Researcher: A leucine on the target lies against both the first and fourth helices of this 80-residue minibinder. The target is a DUF1127 domain-containing protein from an unclassified Shimia, possibly just one domain of it.

Target sequence: MAYAANSAPVAAPKASGFSAFIANLAERLRQYRVYRETYNELSALSDRELNDLGLSRSMIRRLAIEASQDA

Starting binder: PREPVLRRAKRLRREVSGPVREAVDEVIAAAEAGDRGEIEEAERKAKRLERELAADPGTPPEERRAARLVVLMLLVLLYA

Co-folded model of the target and the binder:
Amino acid sequence: MAYAANSAPVAAPKASGFSAFIANLAERLRQYRVYRETYNELSALSDRELNDLGLSRSMIRRLAIEASQDA
Amino acid sequence: PREPVLRRAKRLRREVSGPVREAVDEVIAAAEAGDRGEIEEAERKAKRLERELAADPGTPPEERRAARLVVLMLLVLLYA
């Protein structure tokens, strides 16, 4: 970073440890993106459209969470 | 049960053609007897189709909407 004022504080312990940290962060961002997309698409459906699929509006959050965790 | 999705997919099938109709046929098959692996594969294929149609400015809005609905029906089968 441009501000690496003290190069020491973020000294990576091991290459595998730092890589795992970055991979976990990337996975969290991917899950959030899946959650957001699923939530937005289901929320854009009318009540009639949801009912046609056997859904209620109260189920949207749970479905988006499930999709984000399984994706 | 999967019956609401099946009923909606059969209705959509009458309104679409081409690759979207093929995707709707996969939703119908998935709703009738698909195991989870088959539904996940159908969802993956449907997401690719929806993305391709959304990126093509020549795609009619109704076809884009139908492709998106196919993806949503498969999500319901997987997680509802």
């Amino acid at each position: 970073m441009a501000y690496a004022a003290n190069s020491a504080p973020v000294a990576a312990p091991k290459a595998s440890g730092f890589s795992a940290f970055i991979a976990n962060l990337a996975e969290r961002l991917r899950q959030y993106r899946v959650y957001r997309e699923t939530y937005n698409e289901l929320s854009a459906l009318s009540d009639r459209e949801l009912n046609d699929l056997g859904l209620s509006r109260s189920m949207i959050r749970r479905l988006a969470i499930e999709a984000s965790q399984d994706a | 049960p999967r019956e609401p999705v099946l009923r909606r997919a059969k209705r959509l099938r009458r309104e679409v053609s081409g690759p979207v109709r093929e995707a709707v046929d996969e939703v119908i098959a998935a709703a009738e007897a698909g195991d989870r692996g088959e539904i996940e594969e159908a969802e993956r294929k449907a997401k690719r189709l929806e993305r391709e149609l959304a990126a093509d400015p020549g795609t009619p809005p109704e076809e884009r909407r139908a492709a998106r609905l196919v993806v949503l029906m498969l999500l319901v089968l997987l997680y509802a």

Modeller: That is the target's Leu53. Every structure and effect here comes from comparing computed interfaces, and none is measured.

Researcher: The binder's Leu75, in helix 4, grazes target Thr38 and Ala67. Does Leu75Glu disrupt association?

Modeller: Yes, predicted association is severely disrupted, and no reliable pose emerges. A carboxylate is probably costly where the interface shields it from water.

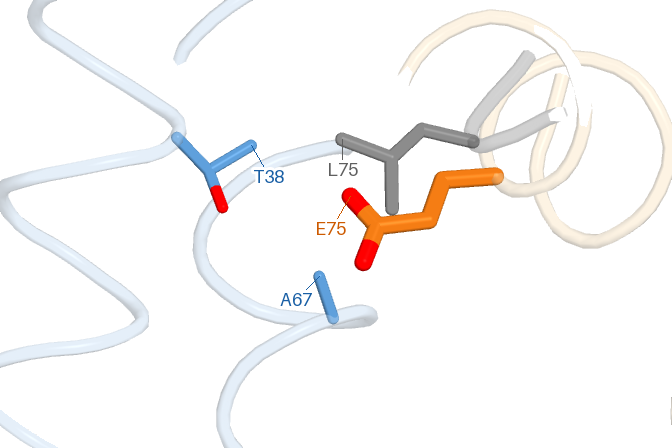
Leu75Glu near target Thr38 and Ala67, with the old side chain gray, the new one orange and target residues blue. These views use one predicted model apiece and draw its polar contacts as dashes; the text counts only contacts that most of the models share.

Researcher: Tyr79, on the same binder helix, rests against target Glu66, Ala67 and Asp70. Does Tyr79Ala weaken or strengthen the grip?

Modeller: It greatly weakens the predicted grip, leaving the binder's placement uncertain. A methyl group presumably cannot cover the surface the ring does.

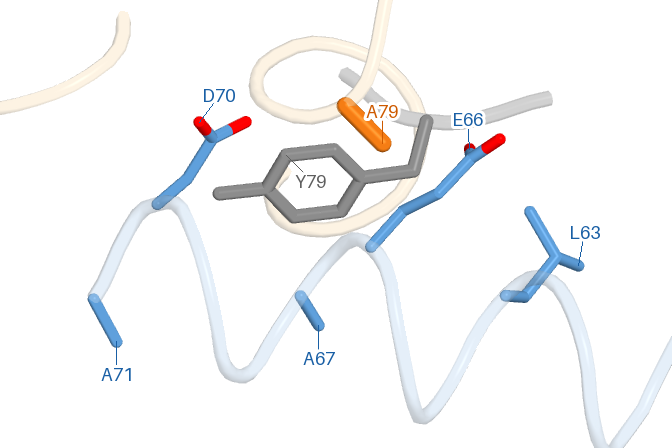
Tyr79Ala beside target Leu63, Glu66, Ala67 and Asp70.

Researcher: Binder Arg8, in helix 1, leans on target Leu53. Is Arg8Asn bad news for binding?

Modeller: Yes, predicted binding suffers badly, with no dependable pose. Arginine's long hydrocarbon stem can cover a leucine, whereas asparagine is probably too short and polar.

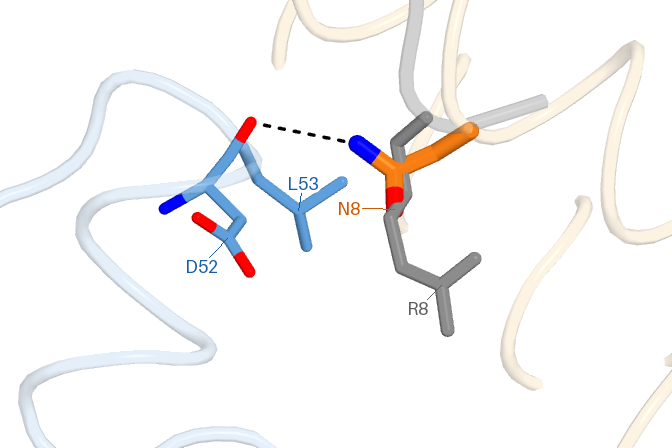
Arg8Asn beside target Asp52 and Leu53.

Researcher: Ala80, the binder's terminal residue, brushes target Leu55, Met59 and Leu63. Is binding lower or higher after Ala80Leu?

Modeller: Lower, in the prediction. Yet the leucine settles against those residues, and binder Tyr79 gains contact with target Leu63. The added packing does not explain the loss.

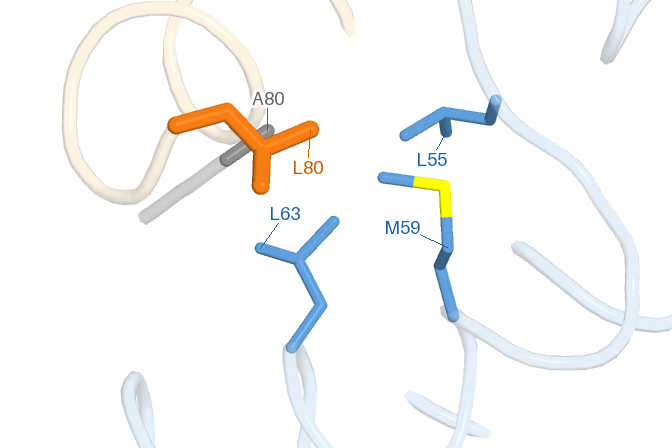
Ala80Leu among target Leu55, Met59 and Leu63.

Researcher: Binder Arg11, in helix 1, forms a salt bridge with target Asp52, while Tyr79 covers target Glu66, Ala67 and Asp70. Do Arg11Lys and Tyr79Lys together disrupt association?

Modeller: Yes, modelled association is heavily disrupted, and the binder finds no convincing position. Losing the ring could outweigh any attraction between lysine and the nearby acids, but this round cannot separate the changes.

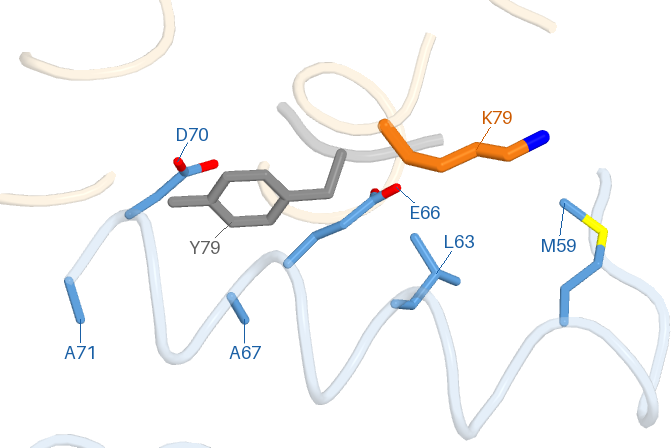
Tyr79Lys near target Leu63, Glu66, Ala67 and Asp70.

Researcher: Pro4, in the binder's first helix, sits against target Leu53 and Gly54. Does Pro4Thr loosen or tighten the grip?

Modeller: It loosens the predicted grip. Threonine keeps Leu53 but loses Gly54, and binder Arg8 leaves Leu53 for a salt bridge with target Asp52. Proline's compact ring seems to fit this spot better.

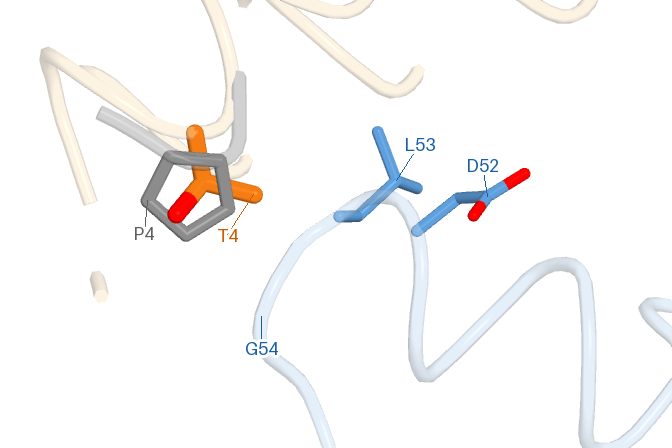
Pro4Thr beside target Asp52, Leu53 and Gly54.

Researcher: Pro1, at the binder's tip, has no lasting target contact, unlike Tyr79 on target Glu66, Ala67 and Asp70. Is Pro1Met with Tyr79Ala bad news?

Modeller: Yes, expected binding falls sharply, and the pose is unresolved. Tyr79Ala does that alone, so the missing ring is the likely cause, with no evident rescue from methionine.

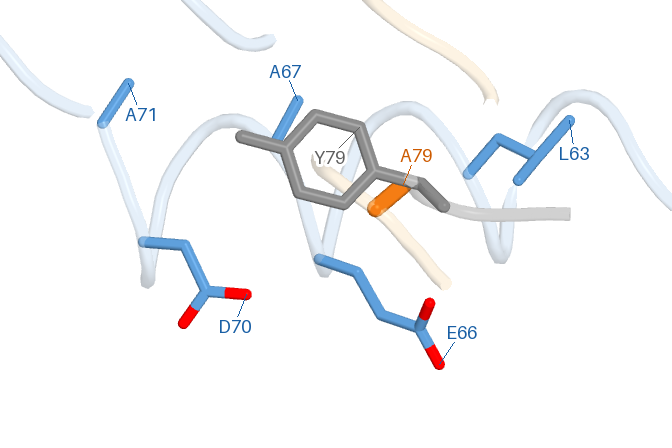
Tyr79Ala with target Leu63, Glu66, Ala67 and Asp70.

Researcher: Is binding lower or higher with Arg11Lys alone, at the bridge to target Asp52?

Modeller: Lower, as computed. Lysine holds no steady contact, and a new bridge from binder Arg68 to target Glu41 does not compensate. The charge is conserved, so arginine's reach and forked hydrogen-bonding tip probably matter.

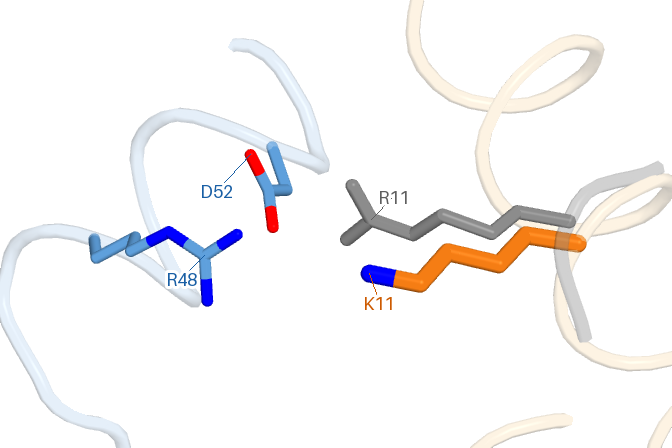
Arg11Lys near target Arg48 and Asp52.

Researcher: Does Pro1Ser, at that free tip of the binder, disrupt association?

Modeller: No, predicted association is promoted, and this design becomes the parent. Serine makes no stable target contact either, so the contacts leave the gain unexplained.

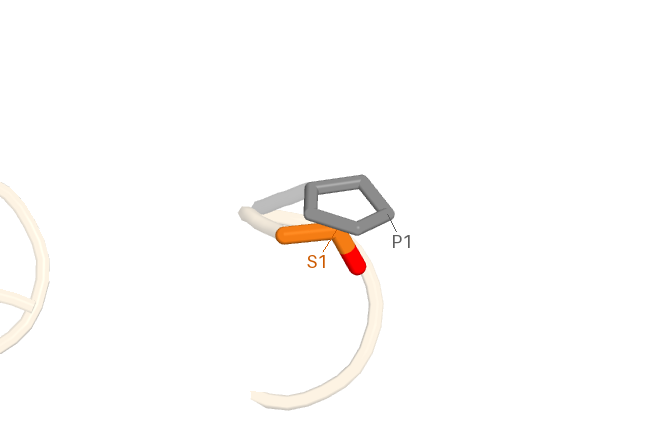
Pro1Ser, with no target residue close enough to draw.

Researcher: Binder Pro4 meets target Leu53 and Gly54, while Glu50, in binder helix 3, has no regular target partner. Do Pro4Gln and Glu50Gln weaken or strengthen the grip?

Modeller: They weaken the modelled grip relative to the new parent. The pose shifts, with Gln4 keeping only Leu53 and Gln50 reaching target Glu41. Binder Leu69 gains target Leu45, binder Leu72 trades Glu41 for target Leu53 and Leu55, and binder Arg36 loses its bridge to target Asp70. The new packing apparently fails to repay the losses.

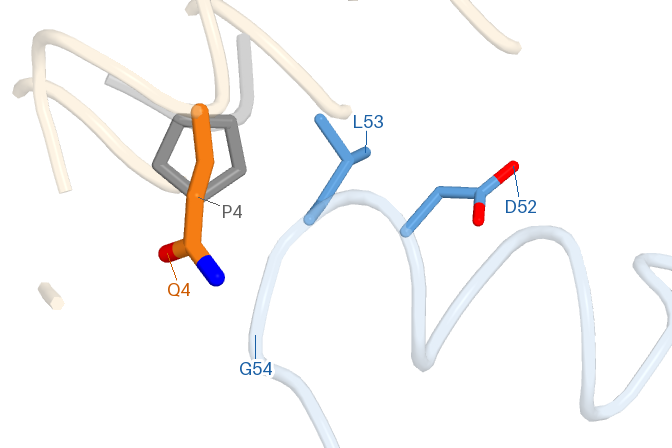
Pro4Gln beside target Asp52, Leu53 and Gly54.

Researcher: Is Pro4Gln by itself bad news, replacing the same proline against target Leu53 and Gly54?

Modeller: Yes, predicted binding suffers greatly. Glutamine only skims target Asn51 through Gly54, suggesting that a flexible polar chain cannot stand in for the ring. Glu50Gln thus seems to soften the damage in the paired round.

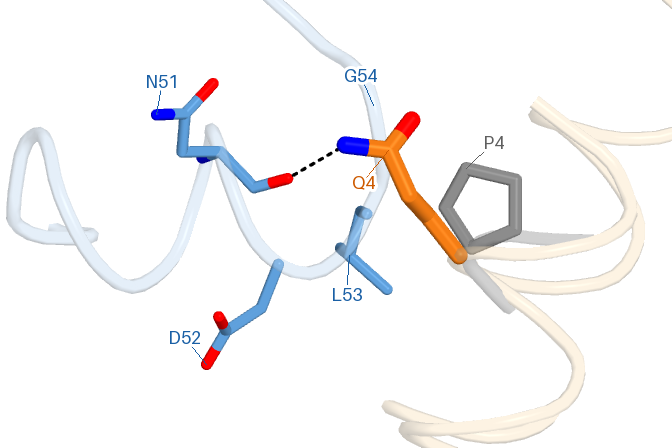
Pro4Gln near target Asn51, Asp52, Leu53 and Gly54.

Researcher: In this parent, Tyr79 has a backbone hydrogen bond to target Arg62, besides lying on Glu66, Ala67 and Asp70. Is binding lower or higher after Tyr79Met?

Modeller: Far lower, by prediction. Methionine contacts target Leu63 instead, while binder Leu69 gains target Leu53 and binder Leu72 loses target Glu41. Hydrophobicity alone appears unable to replace tyrosine's flat ring and hydroxyl.

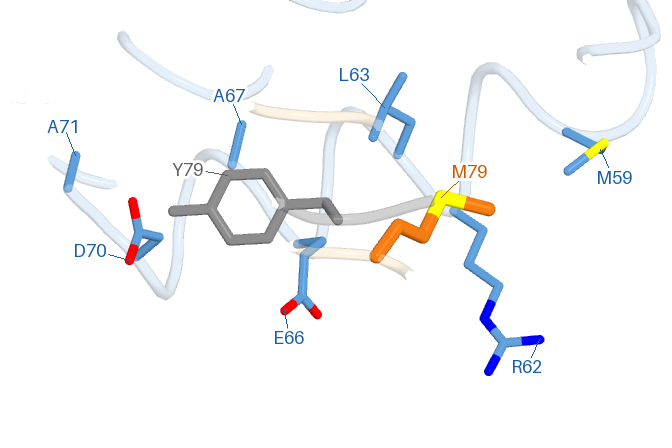
Tyr79Met among target Arg62, Leu63, Glu66, Ala67 and Asp70.

Researcher: Binder Lys45, in helix 3, has no persistent target contact. Does Lys45Arg disrupt association?

Modeller: No, predicted association is essentially unaffected, and the parent stays. Arginine also finds no partner, which probably explains the tolerance, although binder Leu72 loses touch with target Glu41.

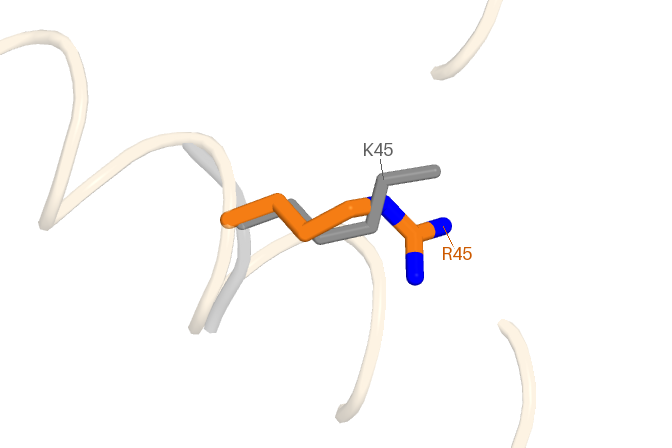
Lys45Arg, with no target residue near enough to show.

Researcher: In binder helix 4, Arg64 has no steady target contact and Leu75 only grazes target Thr38 and Ala67. Do Arg64Ile and Leu75Ile weaken or strengthen the grip?

Modeller: They strengthen the predicted grip, and both pass into the parent. Ile75 nestles against Thr38, while Ile64 stays unengaged. Isoleucine's branch near the backbone may suit that surface, but neither change appears alone, so neither can take the credit.

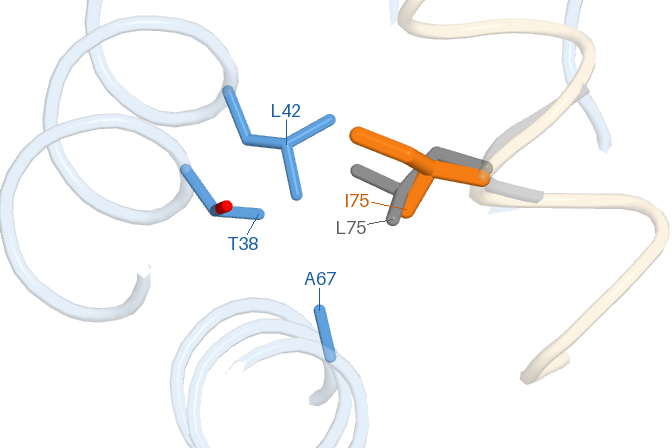
Leu75Ile beside target Thr38, Leu42 and Ala67.

Researcher: Binder Leu72, in helix 4, lies against target Glu41, Leu42 and Leu45, and binder Ala80 brushes target Leu55, Met59, Arg62 and Leu63. Is Leu72Trp with Ala80Leu bad news?

Modeller: Yes, computed binding drops steeply, with no trustworthy pose. Tryptophan may be too bulky there, though Ala80Leu is unfavorable alone in an earlier parent and may share the blame.

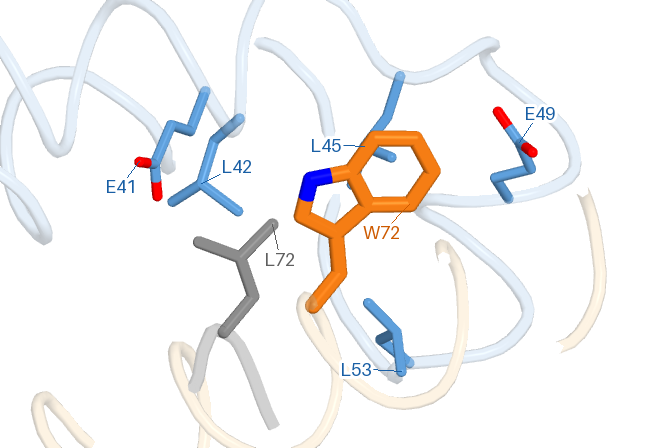
Leu72Trp near target Glu41, Leu42, Leu45 and Leu53.

Researcher: Is binding lower or higher after Ala80Gly, which removes the methyl beside that patch from target Leu55 to Leu63?

Modeller: Neither; predicted binding is about the same, and the parent keeps alanine. Glycine lightly touches only target Arg62 and Leu63, so the methyl probably contributes little.

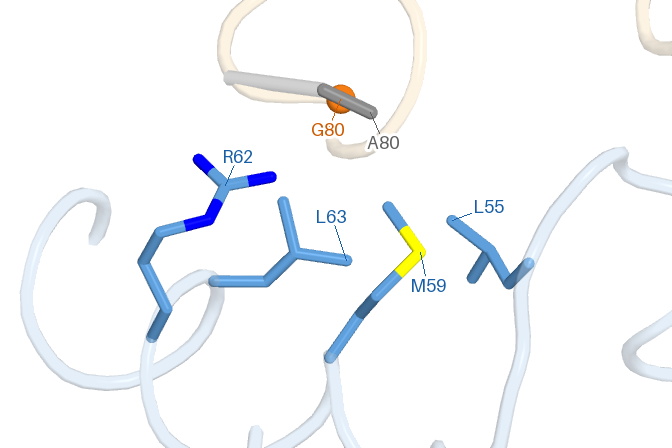
Ala80Gly near target Leu55, Met59, Arg62 and Leu63.

Researcher: Binder Tyr79 now hydrogen-bonds to target Asp70, alongside its backbone bond to Arg62 and its packing on Glu66, Ala67 and Asp70. Does Tyr79Leu disrupt association?

Modeller: Yes, predicted association is severely disrupted, and the binder cannot be placed with confidence. Leucine lacks both ring and hydroxyl, a likely shortcoming it shares with alanine, lysine and methionine.

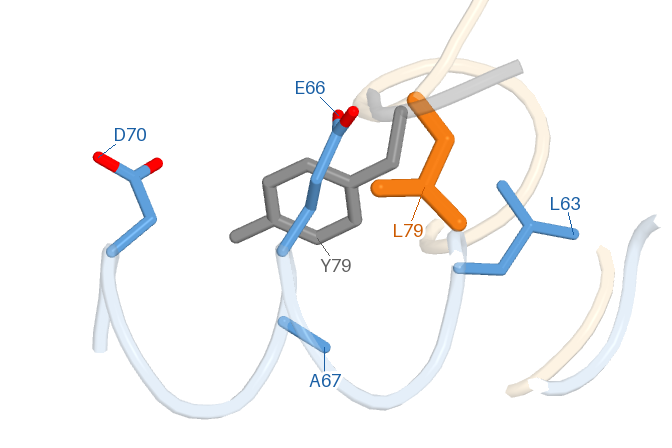
Tyr79Leu laid onto the parent's pose, with target Leu63, Glu66, Ala67 and Asp70.

Researcher: Which design comes out best overall?

Modeller: The one carrying Pro1Ser, Arg64Ile and Leu75Ile. It is predicted to bind far better than the start, with a confidently modelled interface.

Final binder: SREPVLRRAKRLRREVSGPVREAVDEVIAAAEAGDRGEIEEAERKAKRLERELAADPGTPPEEIRAARLVVLMLIVLLYA

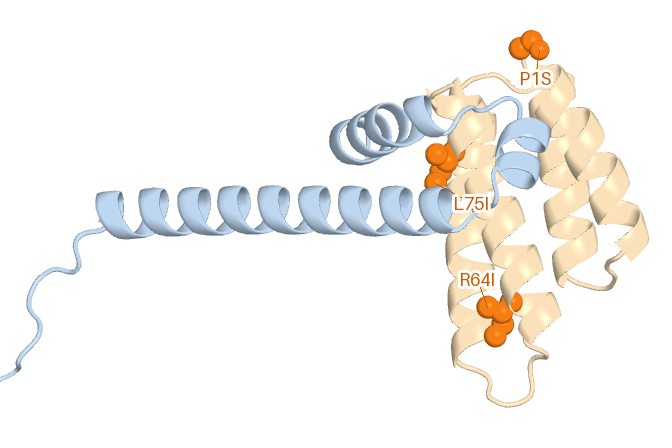
The whole final complex, with the target pale blue, the binder pale orange and side chains that differ from the start as orange spheres.

Researcher: What does this target want from a binder?

Modeller: The predictions favor snug nonpolar cover around target Leu53, from the binder's compact Pro4, the stem of Arg8, and Met73. They favor arginine at binder position 11 to reach target Asp52, and tyrosine at 79 to lie along the target helix and hydrogen-bond to Arg62 and Asp70.

Medium-sized aliphatic residues complete the modelled face: binder Leu72 on target Glu41, Leu42 and Leu45, Ile75 on Thr38, and Val76 on Leu55. Binder Arg36 bridges to target Asp70, though binder Glu40 puts a like charge near that aspartate. Those two positions, like Met73 and Val76, are untested.

The predictions disfavor polar replacements for binder Pro4, shorter side chains at 8 and 11, an acid at 75, extra bulk at 80 and possibly 72, and giving up the tyrosine at 79.